# An antibody Fv against a cupin domain-containing protein

Our starting design is an antibody Fv that rests its light chain on the strands of a cupin domain-containing protein, while its heavy chain reaches a loop. All structures and binding effects here are computed, not measured.

Target: MSDPSPFPSGGGPGGGTVKKPWGWENRFAVTEKYLGKVIHINAGEMLSLQYHRQKDETLLVTKGAMDLQLEDDRGNLQTHRLTPGMARRIVPGRKHRMIGVEACEFFEVSSPEIDDVVRLEDKYGREGTSTA

Starting design: VH: QVQLKESGPDLVQPSQTLSLTCTVSGFSRTDYSVHWVRQPPGKGLEWVGTLWDSGDTNYNSALKSRLSISRDTSKNQVFLKLSSLETEDTAMYYCTRGKGSDSSYSYLNYWGQGTSVTVSS VL: DIQMTQTTSSLSASLGDRVTFSCRASQDILSIVNWYQQKPDGTVKLLIFYYLLGNSGVPSRFSGSGSGTDYSLTIANLEQEDFATYFCQQSFKVPWTFGSGTKLEIK

Numbering runs sequentially along each chain, and residues not marked heavy or light are the target's. Light Leu30, Phe49, Tyr50 and Tyr51 meet the strands. In CDR-H2, heavy Trp52 and Asp53 engage Lys123, and in CDR-H3, heavy Ser104 pairs its backbone with that of Met46. Each variant is compared with the baseline, the best design so far, and substitutions carry forward only when the baseline changes.

## 1. Heavy Ser54 to Val, light Phe49 to Gln

Heavy Ser54, in CDR-H2, has no lasting target contact, while light Phe49, a framework residue, lies against Gly44. The variant is predicted to bind far worse and cannot be placed reliably. Glycine leaves backbone exposed, which a flat ring may cover better than glutamine, though either substitution could be responsible.

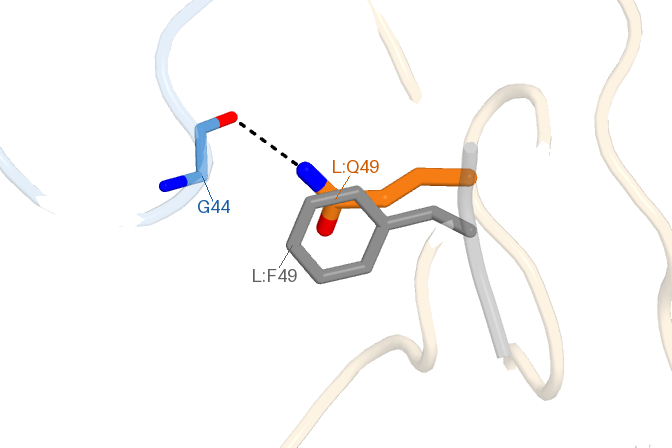
Light Phe49 to Gln near Gly44, with the old side chain gray, the new one orange and target residues blue. The close-ups each come from a single predicted structure, whose polar contacts are dashed; the text follows the consensus of the predictions, so the two can differ.

## 2. Light Leu30 to Ile, Val94 to Gln and Trp96 to Asn

Light Leu30, in CDR-L1, touches Gln69 and Leu77 and hydrogen-bonds to Gln69 through its backbone. In CDR-L3, light Val94 meets Gly125, and light Trp96 grazes Asp122 and Gly125.

Predicted affinity decreases. In a shifted pose, light Ile30 keeps Gln69 but loses Leu77, light Gln94 still meets Gly125, and light Asn96 loses touch. Reduced nonpolar contact may be the cost.

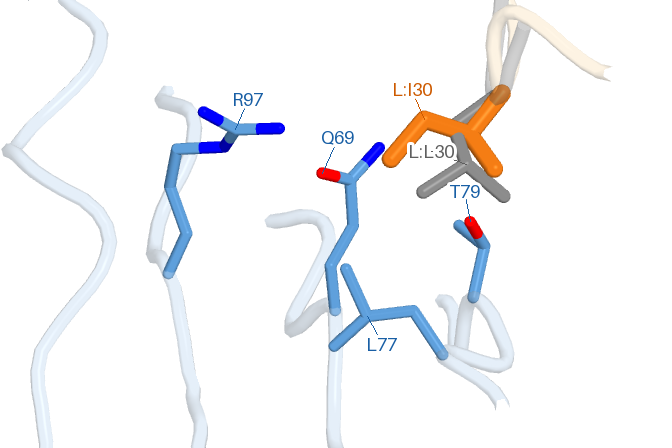
Light Leu30 to Ile, with Gln69, Leu77, Thr79 and Arg97.

## 3. Heavy Ser104 to Gly, light Tyr51 to Asp

Heavy Ser104 makes the backbone bond with Met46, and light Tyr51, in CDR-L2, hydrogen-bonds to Arg81. This pair is expected to hurt badly, and no dependable pose emerges. Glycine may loosen the loop, and aspartate, despite its complementary charge, may be too short to reach Arg81.

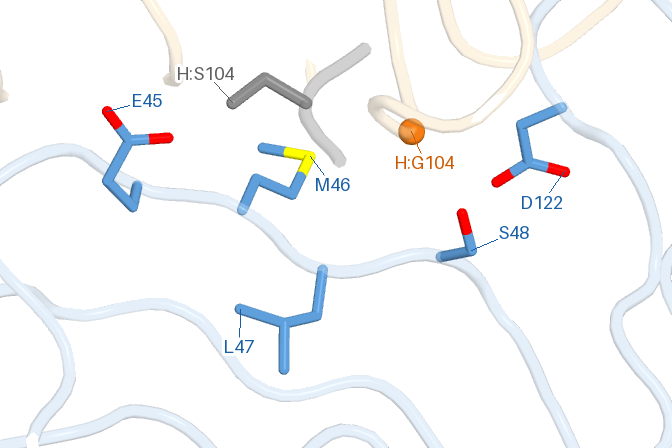
Heavy Ser104 to Gly, laid onto the earlier pose near Glu45, Met46 and Leu47.

## 4. Heavy Trp52 to Phe, light Leu53 to Ile

Heavy Trp52 leans on Lys123, while light Leu53, in CDR-L2, skims Gly44, Gly100 and Val101. Predicted affinity is essentially unchanged, so the baseline stays.

The pose moves, bringing heavy Phe52 and light Val94 against Tyr124, and light Ile53 skims the same residues as before. These conservative substitutions seem to trade comparable contacts.

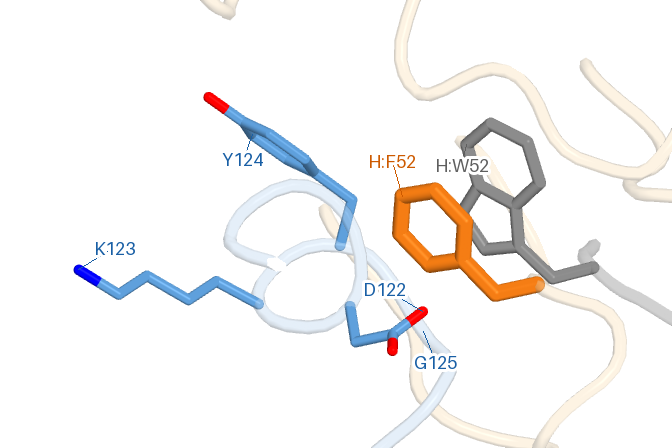
Heavy Trp52 to Phe, with Asp122, Lys123, Tyr124 and Gly125.

## 5. Heavy Lys99 to Arg and Tyr105 to Met

Both positions lie in CDR-H3, where heavy Lys99 has no stable partner and heavy Tyr105 only brushes Met46. The variant is predicted to bind better and becomes the baseline.

As the pose adjusts, heavy Arg99 forms a salt bridge with Glu45, and heavy Met105 and light Ile32 settle against Met46. Arginine's reach and methionine's flexibility plausibly suit these neighboring acidic and nonpolar residues, but we cannot divide the credit.

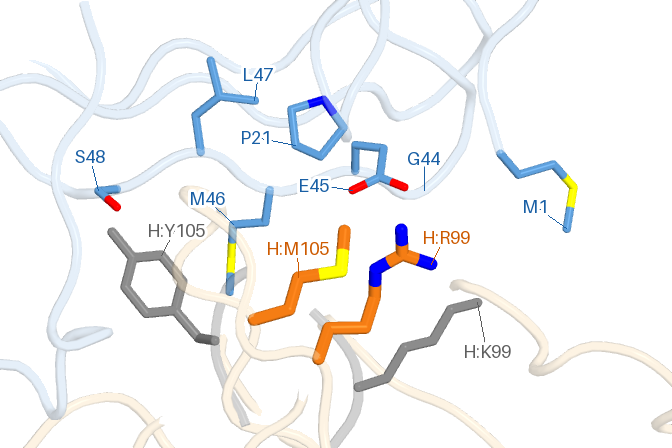
Heavy Tyr105 to Met and Lys99 to Arg, with Gly44, Glu45 and Met46.

## 6. Heavy Ser54 to Asn and Ser101 to Gly, light Leu30 to Trp

In this baseline, heavy Ser54 is still unengaged, heavy Ser101 in CDR-H3 touches Pro21, and light Leu30 holds Gln69 and Leu77. Predicted affinity decreases sharply, and the placement becomes uncertain. Tryptophan may fit leucine's site poorly, or glycine may leave CDR-H3 too mobile.

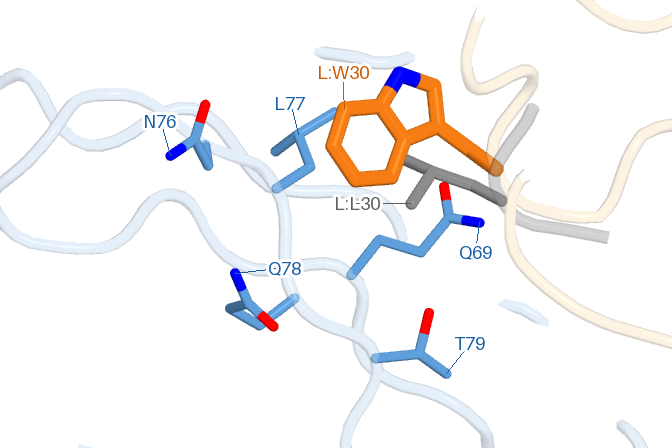
Light Leu30 to Trp, with Gln69, Leu77 and Thr79.

## 7. Heavy Ser54 to Ala, light Leu30 to Phe and Trp96 to Ile

Here light Leu30 has the substantial contacts, with Gln69 and Leu77. Light Trp96 grazes Gly125, and heavy Ser54 has no steady partner. The substitutions are expected to hurt considerably.

Light Phe30 keeps Leu77 and the backbone bond but no longer rests against Gln69, while heavy Ala54 and light Ile96 hold nothing. The shifted pose also breaks heavy Ser104's bond with Met46, so the damage may extend beyond the altered sites.

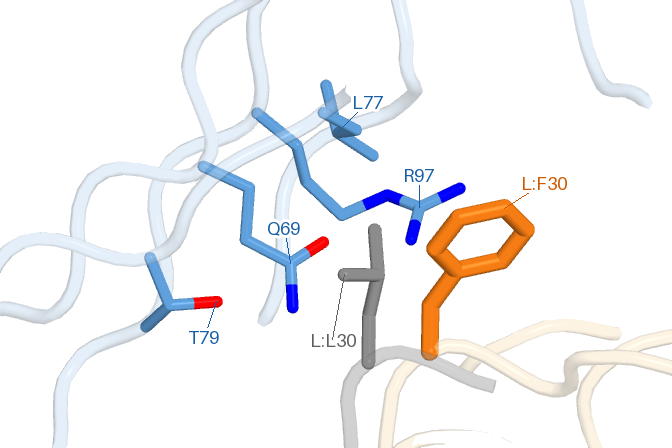
Light Leu30 to Phe, with Gln69, Leu77, Thr79 and Arg97.

## 8. Heavy Ser54 to Asp, light Phe49 to Lys

Charges replace the unengaged heavy Ser54 and light Phe49, the ring over Gly44. The result is predicted to bind much worse, with no trustworthy pose. Gly44 offers lysine no countercharge, though the heavy substitution again confounds that explanation.

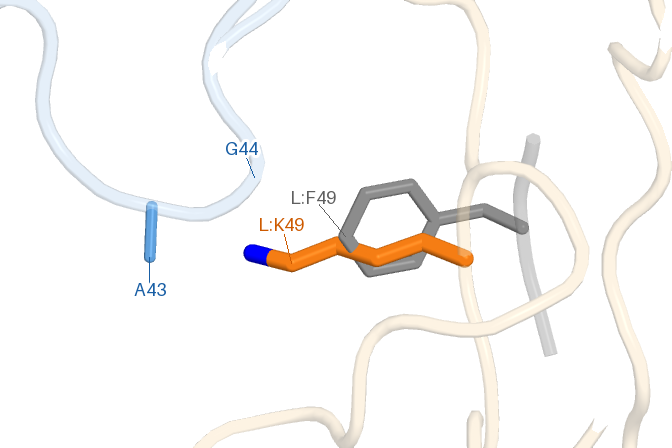
Light Phe49 to Lys beside Ala43 and Gly44.

## 9. Heavy Asp53 to Tyr and Ser104 to Pro

Heavy Asp53 has no steady contact in this baseline. Heavy Ser104 hydrogen-bonds to the backbones of Met46 and Leu47 and touches Ser48. Together the changes are expected to hurt.

In a new pose, heavy Tyr53 reaches Tyr124, light Leu53 meets Val101, and heavy Pro104 contacts Trp22, Glu45, Met46 and Tyr124. However, the serine's hydrogen bonds disappear, as does a salt bridge from heavy Asp102 to Arg119. Proline cannot donate hydrogen bonds, and the added packing apparently fails to compensate.

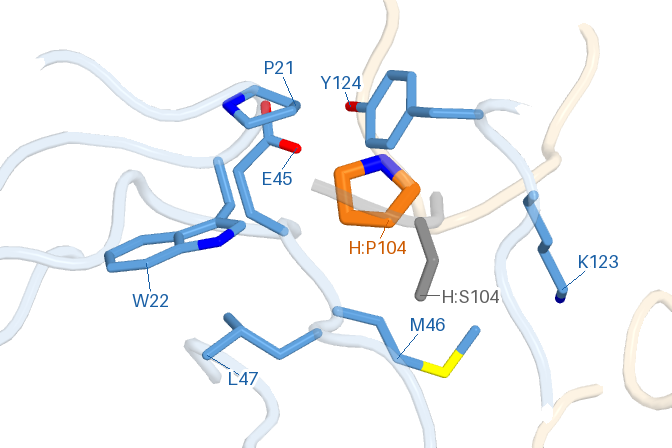
Heavy Ser104 to Pro near Trp22, Glu45, Met46 and Tyr124, with the old binder laid onto the new pose.

## 10. Heavy Ser54 to Thr and Ser103 to Leu, light Ser91 to Pro

Heavy Ser54 lacks a partner, heavy Ser103 in CDR-H3 skims Glu45 through Ser48, and light Ser91 in CDR-L3 brushes Tyr124. We see a large decrease in predicted affinity.

Heavy Leu103 now meets Tyr124, heavy Thr54 grazes Gly125, and light Pro91 loses contact. The accompanying shift probably matters more, separating heavy Arg99 from Glu45, heavy Trp52 from Arg126 and heavy Asp102 from Ser48.

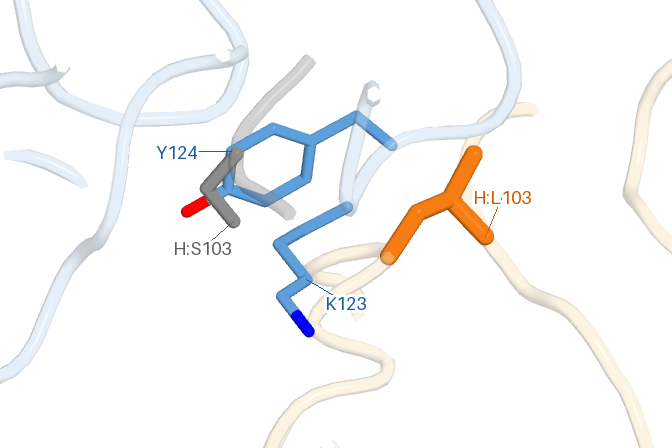
Heavy Ser103 to Leu near Lys123 and Tyr124, with the old binder laid onto the new pose.

## 11. Light Ile32 to Gly and Phe49 to Asp

Light Ile32, in CDR-L1, rests on Met46, and light Phe49 covers Gly44. This variant is predicted to bind far worse, and its position is unresolved. Both substitutions probably strip nonpolar cover from the same strand.

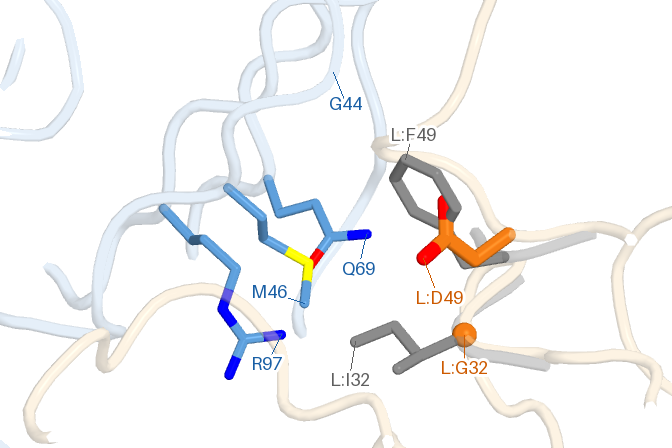
Light Ile32 to Gly and Phe49 to Asp, laid onto the earlier pose near Gly44 and Met46.

## 12. Heavy Asp56 to Tyr and Ser103 to Ala, light Ile32 to Leu

Heavy Asp56, in CDR-H2, lightly touches Arg126, heavy Ser103 skims Glu45 through Ser48, and light Ile32 contacts Met46. Predicted affinity decreases steeply, without a reliable pose. These modest contacts do not explain so large an effect.

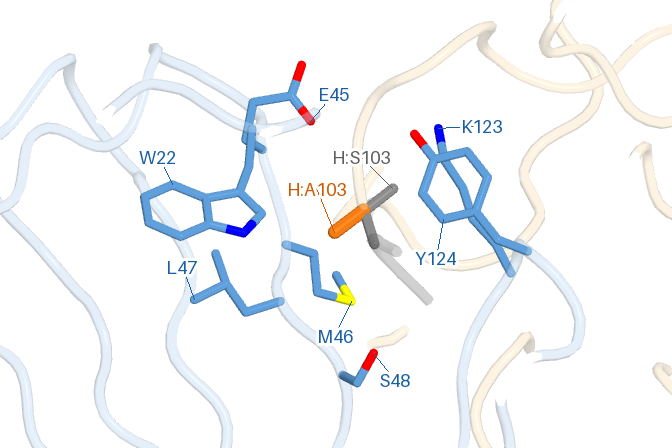
Heavy Ser103 to Ala, with Glu45, Met46, Leu47 and Ser48.

## 13. Heavy Arg99 to Ile, Gly100 to Leu and Ser104 to Asp

Within CDR-H3, heavy Arg99 pairs with Glu45, heavy Gly100 has no lasting contact, and heavy Ser104 binds the backbones of Met46 and Leu47. The combination is expected to hurt severely, leaving the pose in doubt. Isoleucine cannot form the salt bridge, aspartate may repel Glu45, and leucine may restrict the loop's shape.

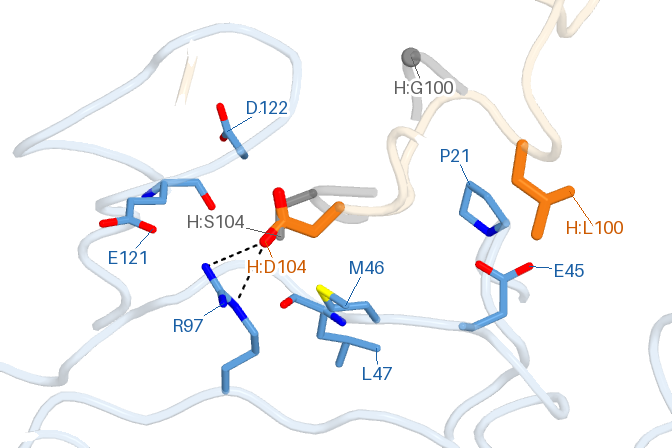
Heavy Ser104 to Asp and Gly100 to Leu, with Glu45, Met46, Leu47 and Asp122.

## 14. Heavy Asn109 to Glu, light Ile32 to Phe and Gly54 to Leu

Light Ile32 touches Met46, whereas heavy Asn109 in CDR-H3 and light Gly54 in CDR-L2 have no steady target contact. Predicted affinity increases greatly, and this becomes the baseline.

Light Phe32 spans Met46 and Arg97, where a ring could suit both the nonpolar side chain and the positive charge. The other new residues remain unengaged but might contribute indirectly. As the pose shifts, heavy Trp52 gains Tyr124, light Tyr51 hydrogen-bonds to Arg81, and heavy Ser104 trades its backbone bond with Met46 for one to Lys123. Heavy Asp102 loses Arg119.

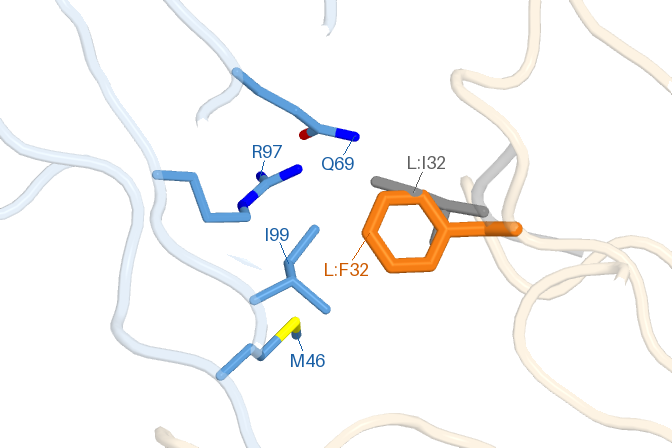
Light Ile32 to Phe, with Met46, Gln69, Arg97 and Ile99.

## 15. Heavy Asp102 to Asn, light Leu30 to His and Tyr50 to Arg

Heavy Asp102, in CDR-H3, now touches Tyr124 and forms a salt bridge with Arg126. Light Leu30 holds Gln69 and Leu77, and light Tyr50, in CDR-L2, hydrogen-bonds to Asp67 and lies against Ile99.

The variant is predicted to bind much worse, and no convincing pose is found. Asparagine removes the charge facing Arg126, while histidine and arginine may be poor partners for Leu77 and Ile99.

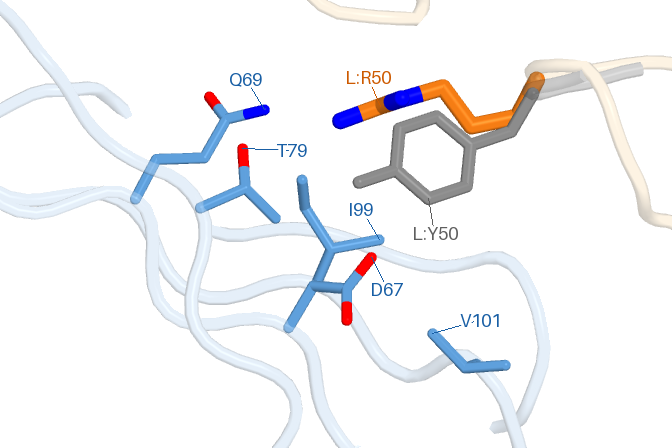
Light Tyr50 to Arg, laid onto the earlier pose near Asp67, Gln69 and Ile99.

## What the target wants

The best design is variant 14, which has a confidently modelled interface and is predicted to bind far better than the start. It carries heavy Arg99, Met105 and Glu109 with light Phe32 and Leu54.

Final design: VH: QVQLKESGPDLVQPSQTLSLTCTVSGFSRTDYSVHWVRQPPGKGLEWVGTLWDSGDTNYNSALKSRLSISRDTSKNQVFLKLSSLETEDTAMYYCTRGRGSDSSMSYLEYWGQGTSVTVSS VL: DIQMTQTTSSLSASLGDRVTFSCRASQDILSFVNWYQQKPDGTVKLLIFYYLLLNSGVPSRFSGSGSGTDYSLTIANLEQEDFATYFCQQSFKVPWTFGSGTKLEIK

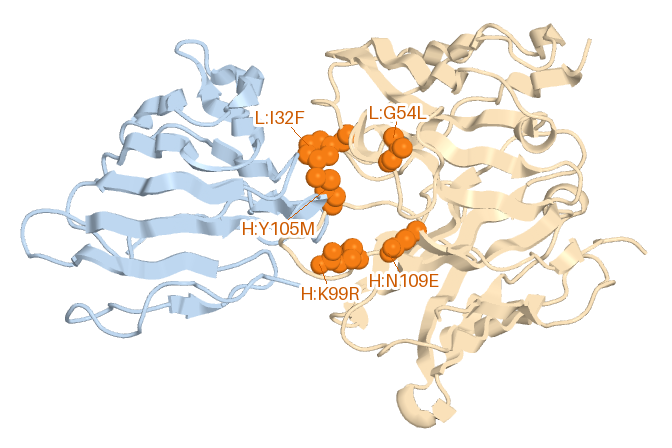
The final complex, with the target pale blue, the binder pale orange and side chains that differ from the start as orange spheres.

Because substitutions always came in groups, each preference is an inference. On the strands, the predictions favor nonpolar cover: heavy Met105 and light Phe32 around Met46, light Phe49 over Gly44, and light Leu30 against Gln69 and Leu77. Light Tyr50 and Tyr51 add hydrogen bonds to Asp67 and Arg81, and heavy Arg99 supplies a positive charge for Glu45. Along the target's loop, the favored arrangement has aromatic heavy Trp52 on Tyr124, acidic heavy Asp102 at Arg126, and heavy Ser101 and Ser104 making backbone hydrogen bonds.

The predictions disfavor polar or charged residues at light position 49, replacing light Leu30 or heavy Ser104, and gaining packing at the expense of hydrogen bonds and salt bridges. Every variant that changes heavy Ser54 also fares much worse, which its lack of contacts leaves unexplained.